Scientist: Our target is an EfeO-type cupredoxin-like domain-containing protein from Methylocystis echinoides. The site spans strands and loops, and the binder is an antibody Fv, numbered sequentially along each chain.

Target: MCDPAAASTTVVIEKFAFSPAEISAPVGARILFLNRDQAPHAVVGENVNGEVFHSQEHIEEDGTYSVELTTPGEIEFHCGVHSAMKGRITVSK

Starting binder: VH: QVQLQQSGAELVRPGTSVKMSCKAAGYTVEDLFLGWIKQRPGHGLEWIGDINLASGVTNYNEKFKVKATLTADTSSVTAYMQLSSLTSEDSAIYYCTREEPYDKYYWGQGTLVTVSA VL: DIVMTQSPSSLAMSVGQKVTLSCKSSQSLYSKFNKGNKLAWYQQKPGQSPKMLVYFASKRFSGVPDRFIGSGSGTDFTLTISSVQAEDLADYFCQQNMRGPLTFGAGTKLELK

The two are predicted to dock like this:
């Protein structure tokens, strides 16, 4: 029987966009953000109670940021530098 | 300095569509996000959505997802908004906006749309 | 959606008086990442498009006179005009960029006596 808890999903940042922009993952999963743009980016995630994670100030070209999903529900995320860059994570139990 | 040049006023009939433009001359397209704001007397300002000119990725306010369609032409550095199935509720001034890093915005001069039988 | 509530709806003042405009949000606008509140103030003069006065609650936009002072945090914000000038006749709007969709207050109309 496979252990579902350690699933990993990669979100690529390219052309000032997150790919995929919509993510479903269980509690305990990790999301890896990988910047393929030359411009630095950032990631900020919020749920209904406020900000739940943020990256370093600049994720440089080919840099990464990783986060573990700990709370079920919906998380909206965006670039902390370019607020129009948006995505969403649905975290399941 | 960012200059957003919006298309001219429109007088249109109910049930038709209208397409307006916003040109952001003098900028590279890769970090260019152009947004749209509706202003109607007595109803304040409402954000419609935005588009990244390079990638074509859009974000819509759910209220406008059926009414408005955002497109872009990268080579002319121009964003477009089409409004469909026009009613008197769509009579408004529509502003184009450009986002700068860290939540700064520049605004175009607006396009007046009047829907009249 | 984050609801933005402005007060008063209109206000009449004499040149030289201090004006304080209120904006309240239904949720906190504080960003730990940005170390600031994602709240902007705009001025719209009659017949013109809106112009940004303040971003991140308290930072004056380029070219904005020193008399425009943004303050507040969390859910409660103010725009103060320390000494109103004749050219300040306008509508004033607050706007949040904390969560989509972007939302605006209904505005405060400033009239001069």
């Amino acid at each position: 029987m496979c252990d579902p808890a350690a699933a990993s999903t990669t979100v690529v940042i390219e052309k000032f966009a997150f790919s995929p922009a919509e993510i479903s993952a269980p509690v305990g999963a990790r999301i890896l953000f990988l910047n393929r743009d030359q411009a630095p980016h950032a990631v900020v995630g919020e749920n209904v109670n406020g900000e739940v994670f943020h990256s370093q100030e600049h994720i440089e070209e080919d840099g990464t940021y990783s986060v573990e999903l700990t709370t079920p529900g919906e998380i909206e995320f965006h670039c902390g530098v370019h607020s129009a860059m948006k995505g969403r994570i649905t975290v399941s139990k | 300095q960012v200059q957003l040049q919006q298309s001219g006023a429109e007088l249109v009939r109910p049930g038709t569509s209208v397409k307006m433009s916003c040109k952001a001359a003098g900028y590279t397209v890769e970090d260019l996000f152009l947004g749209w704001i509706k202003q109607r007397p007595g109803h304040g300002l409402e954000w419609i959505g935005d588009i990244n000119l390079a990638s074509g990725v859009t974000n819509y306010n759910e209220k406008f997802k059926v009414k408005a369609t955002l497109t872009a032409d990268t080579s002319s550095v121009t964003a477009y908004m089409q409004l469909s199935s026009l009613t008197s509720e769509d009579s408004a001034i529509y502003y184009c906006t450009r986002e700068e890093p860290y939540d700064k915005y520049y605004w175009g001069q607006g396009t007046l749309v009047t829907v009249s039988a | 959606d984050i609801v933005m509530t402005q007060s008063p709806s209109s206000l009449a003042m004499s040149v030289g008086q201090k004006v304080t405009l209120s904006c309240k949000s239904s949720q906190s606008l504080y960003s730990k990442f940005n170390k600031g509140n994602k709240l902007a103030w705009y001025q719209q003069k009659p017949g013109q498009s809106p112009k940004m006065l303040v971003y991140f609650a308290s930072k004056r936009f380029s070219g904005v006179p020193d008399r425009f002072i943004g303050s507040g945090s969390g859910t409660d914000f103010t725009l103060t005009i320390s000494s109103v000038q004749a050219e300040d006749l306008a509508d004033y709007f607050c706007q949040q960029n904390m969560r989509g969709p972007l939302t605006f207050g209904a505005g405060t109309k400033l009239e001069l006596k």

Colleague: Every structure and outcome here comes from computation rather than measurement.

Scientist: What comes of light phenylalanine 33 to tyrosine with light methionine 98 to lysine?

Colleague: A predicted gain, so this candidate becomes the baseline. The ring still lies against target Ala42, Val44, His54, Glu57 and Gly80, and its new hydroxyl hydrogen-bonds to the Glu57 backbone. Lysine forms a salt bridge with target Glu46, which methionine only grazes. Either edit could be responsible.

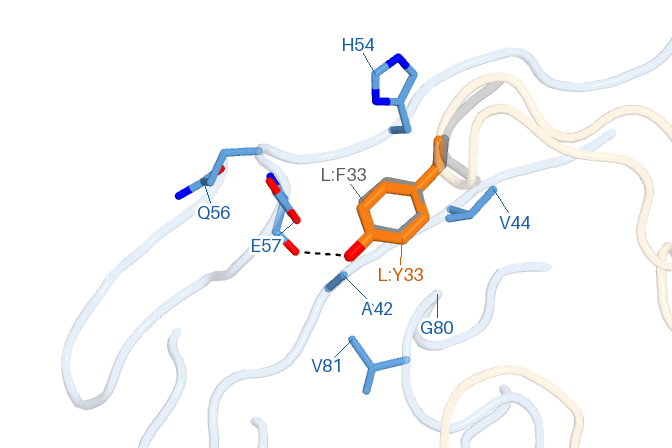
Light phenylalanine 33 to tyrosine, with the old side chain gray, the new orange, and target residues including Val44, His54 and Glu57 blue. These views use one predicted model apiece and draw its polar contacts as dashes; the description keeps to bonds found in a majority of the models.

Scientist: And light asparagine 34 to histidine?

Colleague: It ranks higher and carries forward. Histidine keeps the hydrogen bond to target Gly80's backbone and also rests against that residue, suggesting a snugger fit. Target Ser83 trades a hydrogen bond with light Lys38 for bonds with heavy Glu99 and light Asn97.

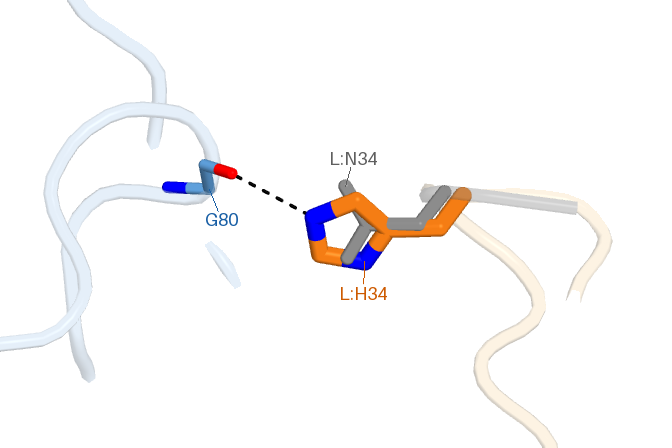
Light asparagine 34 to histidine, beside target Gly80.

Scientist: What about light tyrosine 33 to threonine with light lysine 98 to arginine?

Colleague: A large predicted loss, so the baseline stands. Arginine preserves the salt bridge to target Glu46, though not the packing. Of tyrosine's target partners, threonine retains only Val44, and is probably too small to cover the patch.

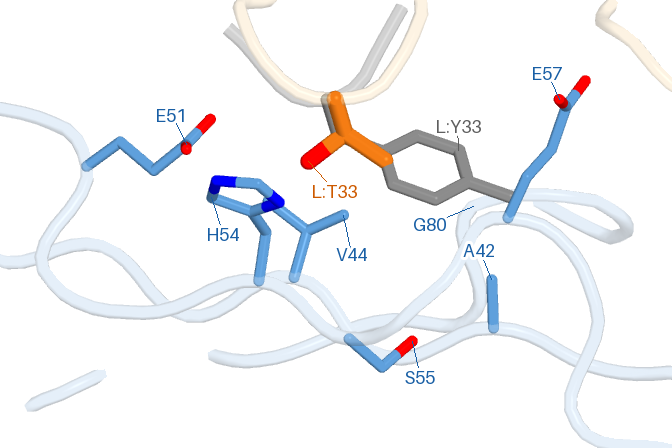
Light tyrosine 33 to threonine, near target Ala42, Val44 and His54.

Scientist: Heavy glutamate 99 to arginine, plus light tyrosine 33 to phenylalanine?

Colleague: That ranks far lower, and the binder sits differently. Glutamate's hydrogen bonds to target Ser83 and Ala84 disappear, and the light ring moves to target Ala39 and Pro40. A long, positive side chain plausibly cannot replace that hydrogen-bond acceptor, though the edits come together.

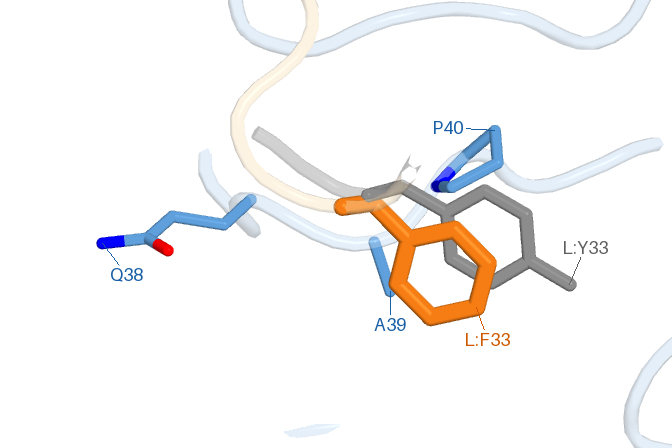
Light tyrosine 33 to phenylalanine near target Ala39 and Pro40, with the old binder overlaid on the new pose.

Scientist: How does heavy phenylalanine 33 to tyrosine fare with heavy tyrosine 102 to valine?

Colleague: It ranks far below the baseline. Heavy Tyr33 exchanges packing against target Phe16 for a hydrogen bond to its backbone. Valine still touches target Val81 but loses the hydrogen bonds to that residue's backbone and to target His58. Both changes may cost something.

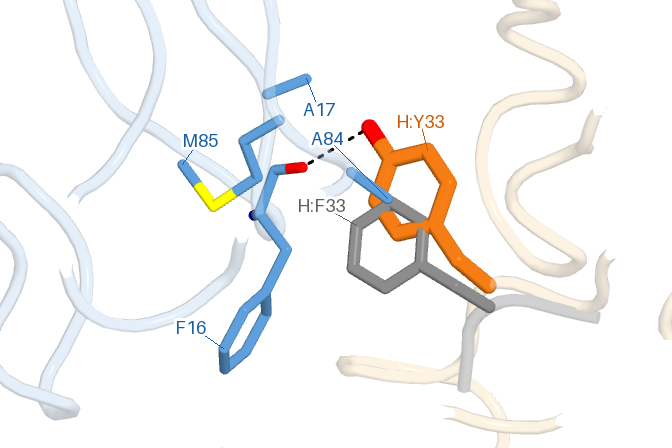
Heavy phenylalanine 33 to tyrosine, among target Phe16, Ala84 and Met85.

Scientist: Heavy tyrosine 102 to serine, together with light arginine 99 to proline?

Colleague: The predicted loss is large. Serine has no lasting contact, giving up target His58 and Val81. Proline replaces a hydrogen bond to target Asn47's backbone with packing against target Glu46, Glu76, Phe77 and His78, which apparently fails to compensate.

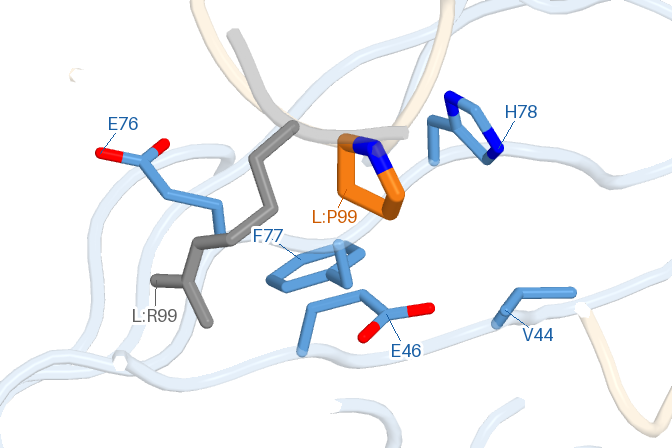
Light arginine 99 to proline near target Glu46, Glu76 and His78, with the old binder overlaid on the new pose.

Scientist: What does light tyrosine 33 to aspartate do alone?

Colleague: The candidate ranks far lower. Aspartate touches target Val44 and His54 but loses the ring's wider coverage and the hydrogen bonds. It also brings negative charge close to target Glu51, which likely repels it.

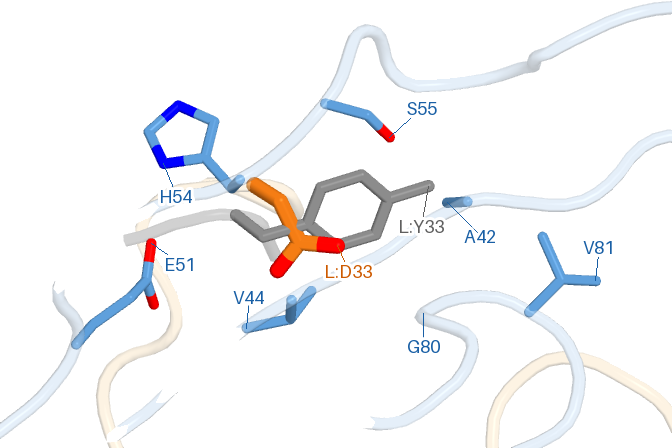
Light tyrosine 33 to aspartate, with target Val44, Glu51 and His54.

Scientist: And light proline 101 to arginine?

Colleague: The ranking is about level, so the baseline stays. Proline has no persistent contact, whereas arginine forms a salt bridge with target Glu76, and heavy Asp50 gains one with target Lys86. Hydrogen bonds lost elsewhere, to target Ser83 and Asn47, may offset these.

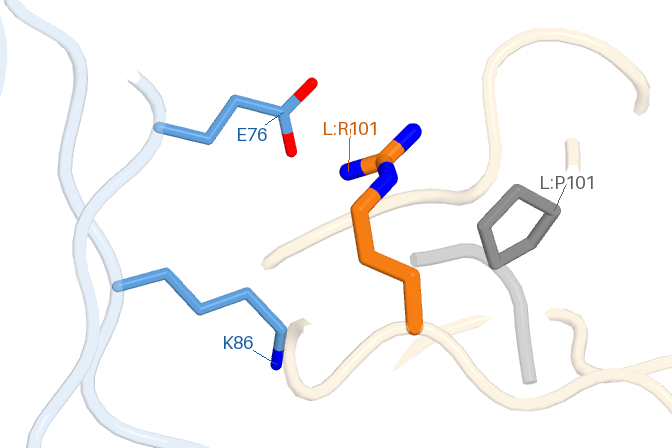
Light proline 101 to arginine, with target Glu76 and Lys86.

Scientist: How about light tyrosine 33 to arginine?

Colleague: That brings a large predicted loss. The binder cannot be placed reliably, so there are no new contacts to explain it. Perhaps a flexible, charged chain cannot reproduce the ring's broad packing.

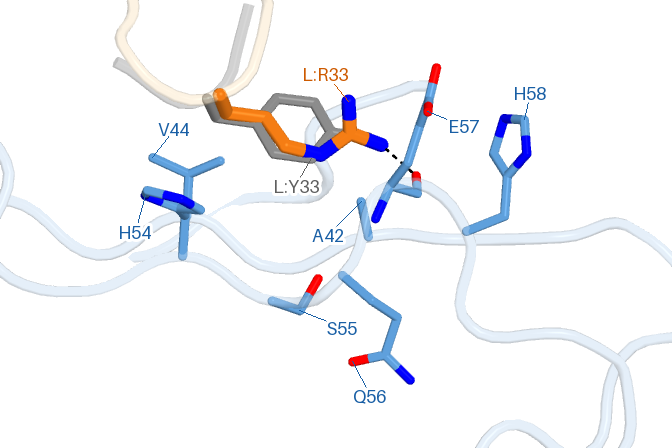
Light tyrosine 33 to arginine, with target Val44, His54 and Glu57.

Scientist: Light lysine 98 to phenylalanine?

Colleague: Essentially no change, and lysine stays. The salt bridge to target Glu46 goes, but the ring lies against target Glu46, Gly50 and Glu51, and light Ser31 gains a hydrogen bond to that Glu51. These contacts seem able to stand in for the charge pair.

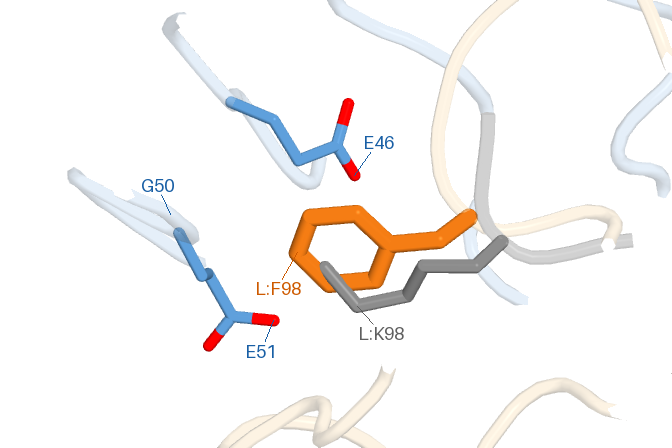
Light lysine 98 to phenylalanine, beside target Glu46, Gly50 and Glu51.

Scientist: What happens with heavy glutamate 30 to serine?

Colleague: It ranks alongside the baseline and is not kept. Glutamate leans on target Phe16, while the shorter serine hardly reaches it, suggesting that this particular contact contributes little.

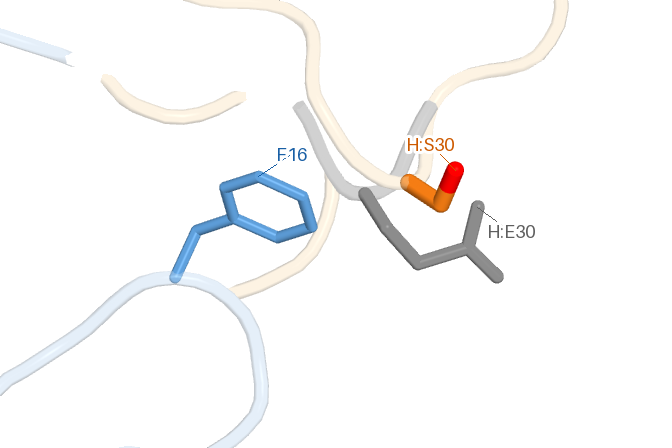
Heavy glutamate 30 to serine, beside target Phe16.

Scientist: Light tyrosine 33 to phenylalanine with light lysine 98 to methionine, restoring both starting residues?

Colleague: A predicted loss. Both positions keep their packing, but the hydrogen bond to target Glu57's backbone and the salt bridge to target Glu46 vanish. Heavy Glu99 also loses a bond to target Ser83. The polar contacts appear useful, though their shares remain unresolved.

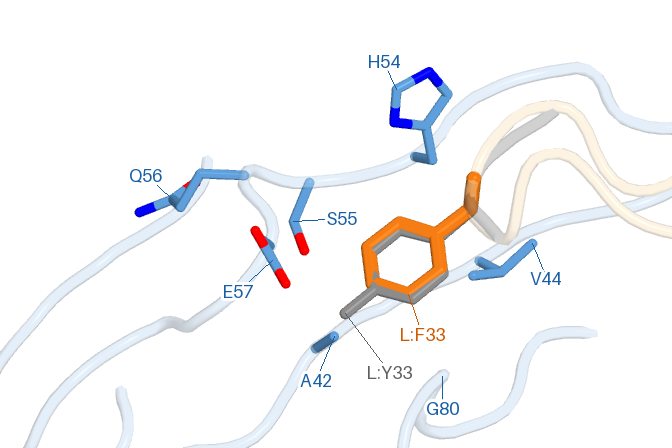
Light tyrosine 33 to phenylalanine, near target Val44, His54 and Glu57.

Scientist: Heavy tyrosine 102 to leucine, with light histidine 34 to isoleucine?

Colleague: This pair ranks lower. Leucine holds the backbone hydrogen bond with target Val81 but loses the packing there and the bond to target His58. Isoleucine, whose side chain cannot hydrogen-bond, only brushes target Gly80. Polar rings may suit these spots better than branched hydrocarbons.

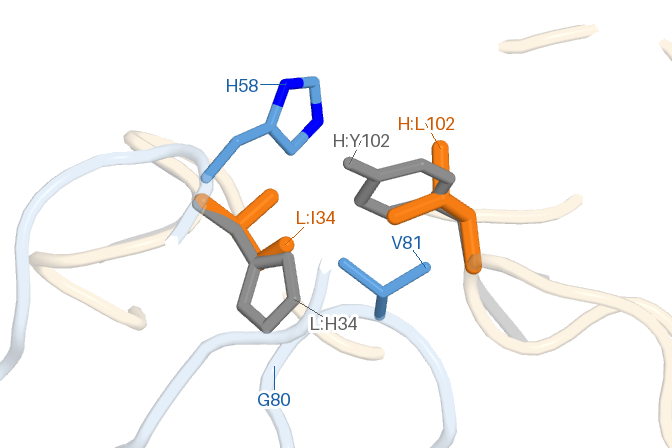
Heavy tyrosine 102 to leucine and light histidine 34 to isoleucine, with target His58, Gly80 and Val81.

Scientist: And heavy tyrosine 102 to phenylalanine alongside light tyrosine 33 to phenylalanine?

Colleague: The result is a predicted loss. Both rings keep their packing, but without hydroxyls they lose the hydrogen bonds to target His58 and the target's Glu57 backbone. At least one hydroxyl therefore seems to matter.

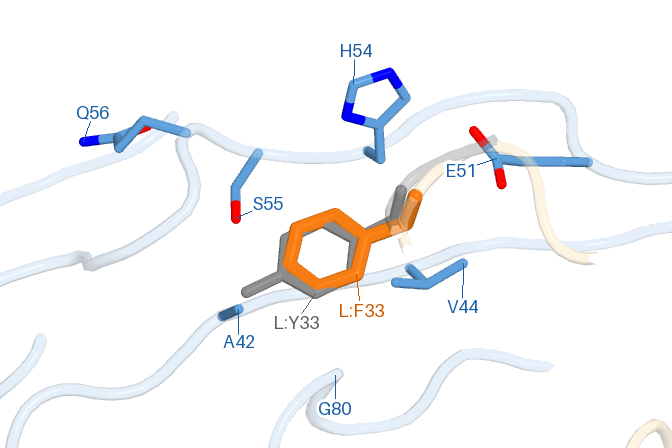
Light tyrosine 33 to phenylalanine, among target Ala42, Val44 and His54.

Scientist: What of heavy tyrosine 102 to isoleucine with light histidine 34 to tyrosine?

Colleague: It ranks far lower, leaving the baseline in place. The old residues engage target His58, Val81 and Gly80, but this candidate has no dependable modelled arrangement, so contacts cannot tell us which edit hurts.

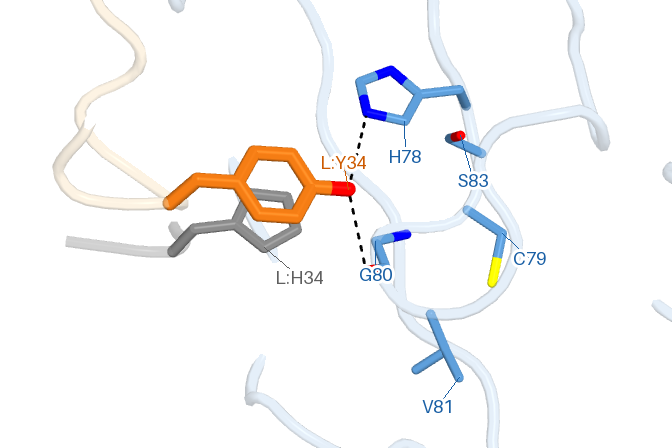
Light histidine 34 to tyrosine, with target Gly80, Val81 and Ser83.

Scientist: Heavy asparagine 52 to threonine, combined with light proline 101 to arginine?

Colleague: A predicted gain, and both edits are kept. Threonine settles against target Phe16, which asparagine only skims; its methyl group plausibly suits that ring. Arginine, unlike proline, lies along target Lys86, which gains a salt bridge with heavy Asp50. Since the arginine edit alone is neutral, the benefit presumably comes from threonine or the combination.

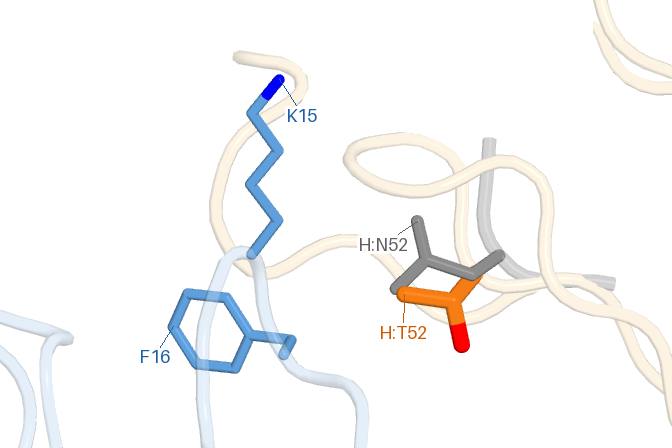
Heavy asparagine 52 to threonine, beside target Lys15 and Phe16.

Scientist: Which design ranks highest overall?

Colleague: That candidate, which ranks far above the start and has a confidently predicted interface. It carries heavy Thr52 and light Tyr33, His34, Lys98 and Arg101.

Final binder: VH: QVQLQQSGAELVRPGTSVKMSCKAAGYTVEDLFLGWIKQRPGHGLEWIGDITLASGVTNYNEKFKVKATLTADTSSVTAYMQLSSLTSEDSAIYYCTREEPYDKYYWGQGTLVTVSA VL: DIVMTQSPSSLAMSVGQKVTLSCKSSQSLYSKYHKGNKLAWYQQKPGQSPKMLVYFASKRFSGVPDRFIGSGSGTDFTLTISSVQAEDLADYFCQQNKRGRLTFGAGTKLELK

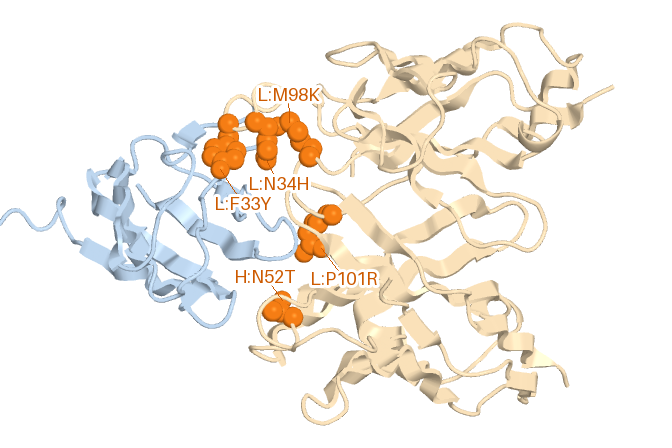
The whole final complex, with the target pale blue, the binder pale orange, and side chains that differ from the start as orange spheres.

Scientist: So what does this target want from a binder?

Colleague: The predictions favor rings that both pack and hydrogen-bond: tyrosine at light 33 over the target's Val44 and His54 patch, histidine at light 34 against target Gly80, and tyrosine at heavy 102 by target Val81 and His58. Heavy Glu99 supplies an acceptor for target Ser83 and Ala84, although the evidence for both heavy positions comes from paired edits.

Around these, the favored design sets heavy Phe33 and Thr52 against target Phe16, and heavy Asp50 and light Arg101 against target Lys86. Light 98 accepts lysine or phenylalanine beside target Glu46, and heavy 30 tolerates serine.

The predictions argue against small or charged residues at light 33, removing both tyrosine hydroxyls, and combinations that remove the ring at heavy 102 or reverse the charge at heavy 99.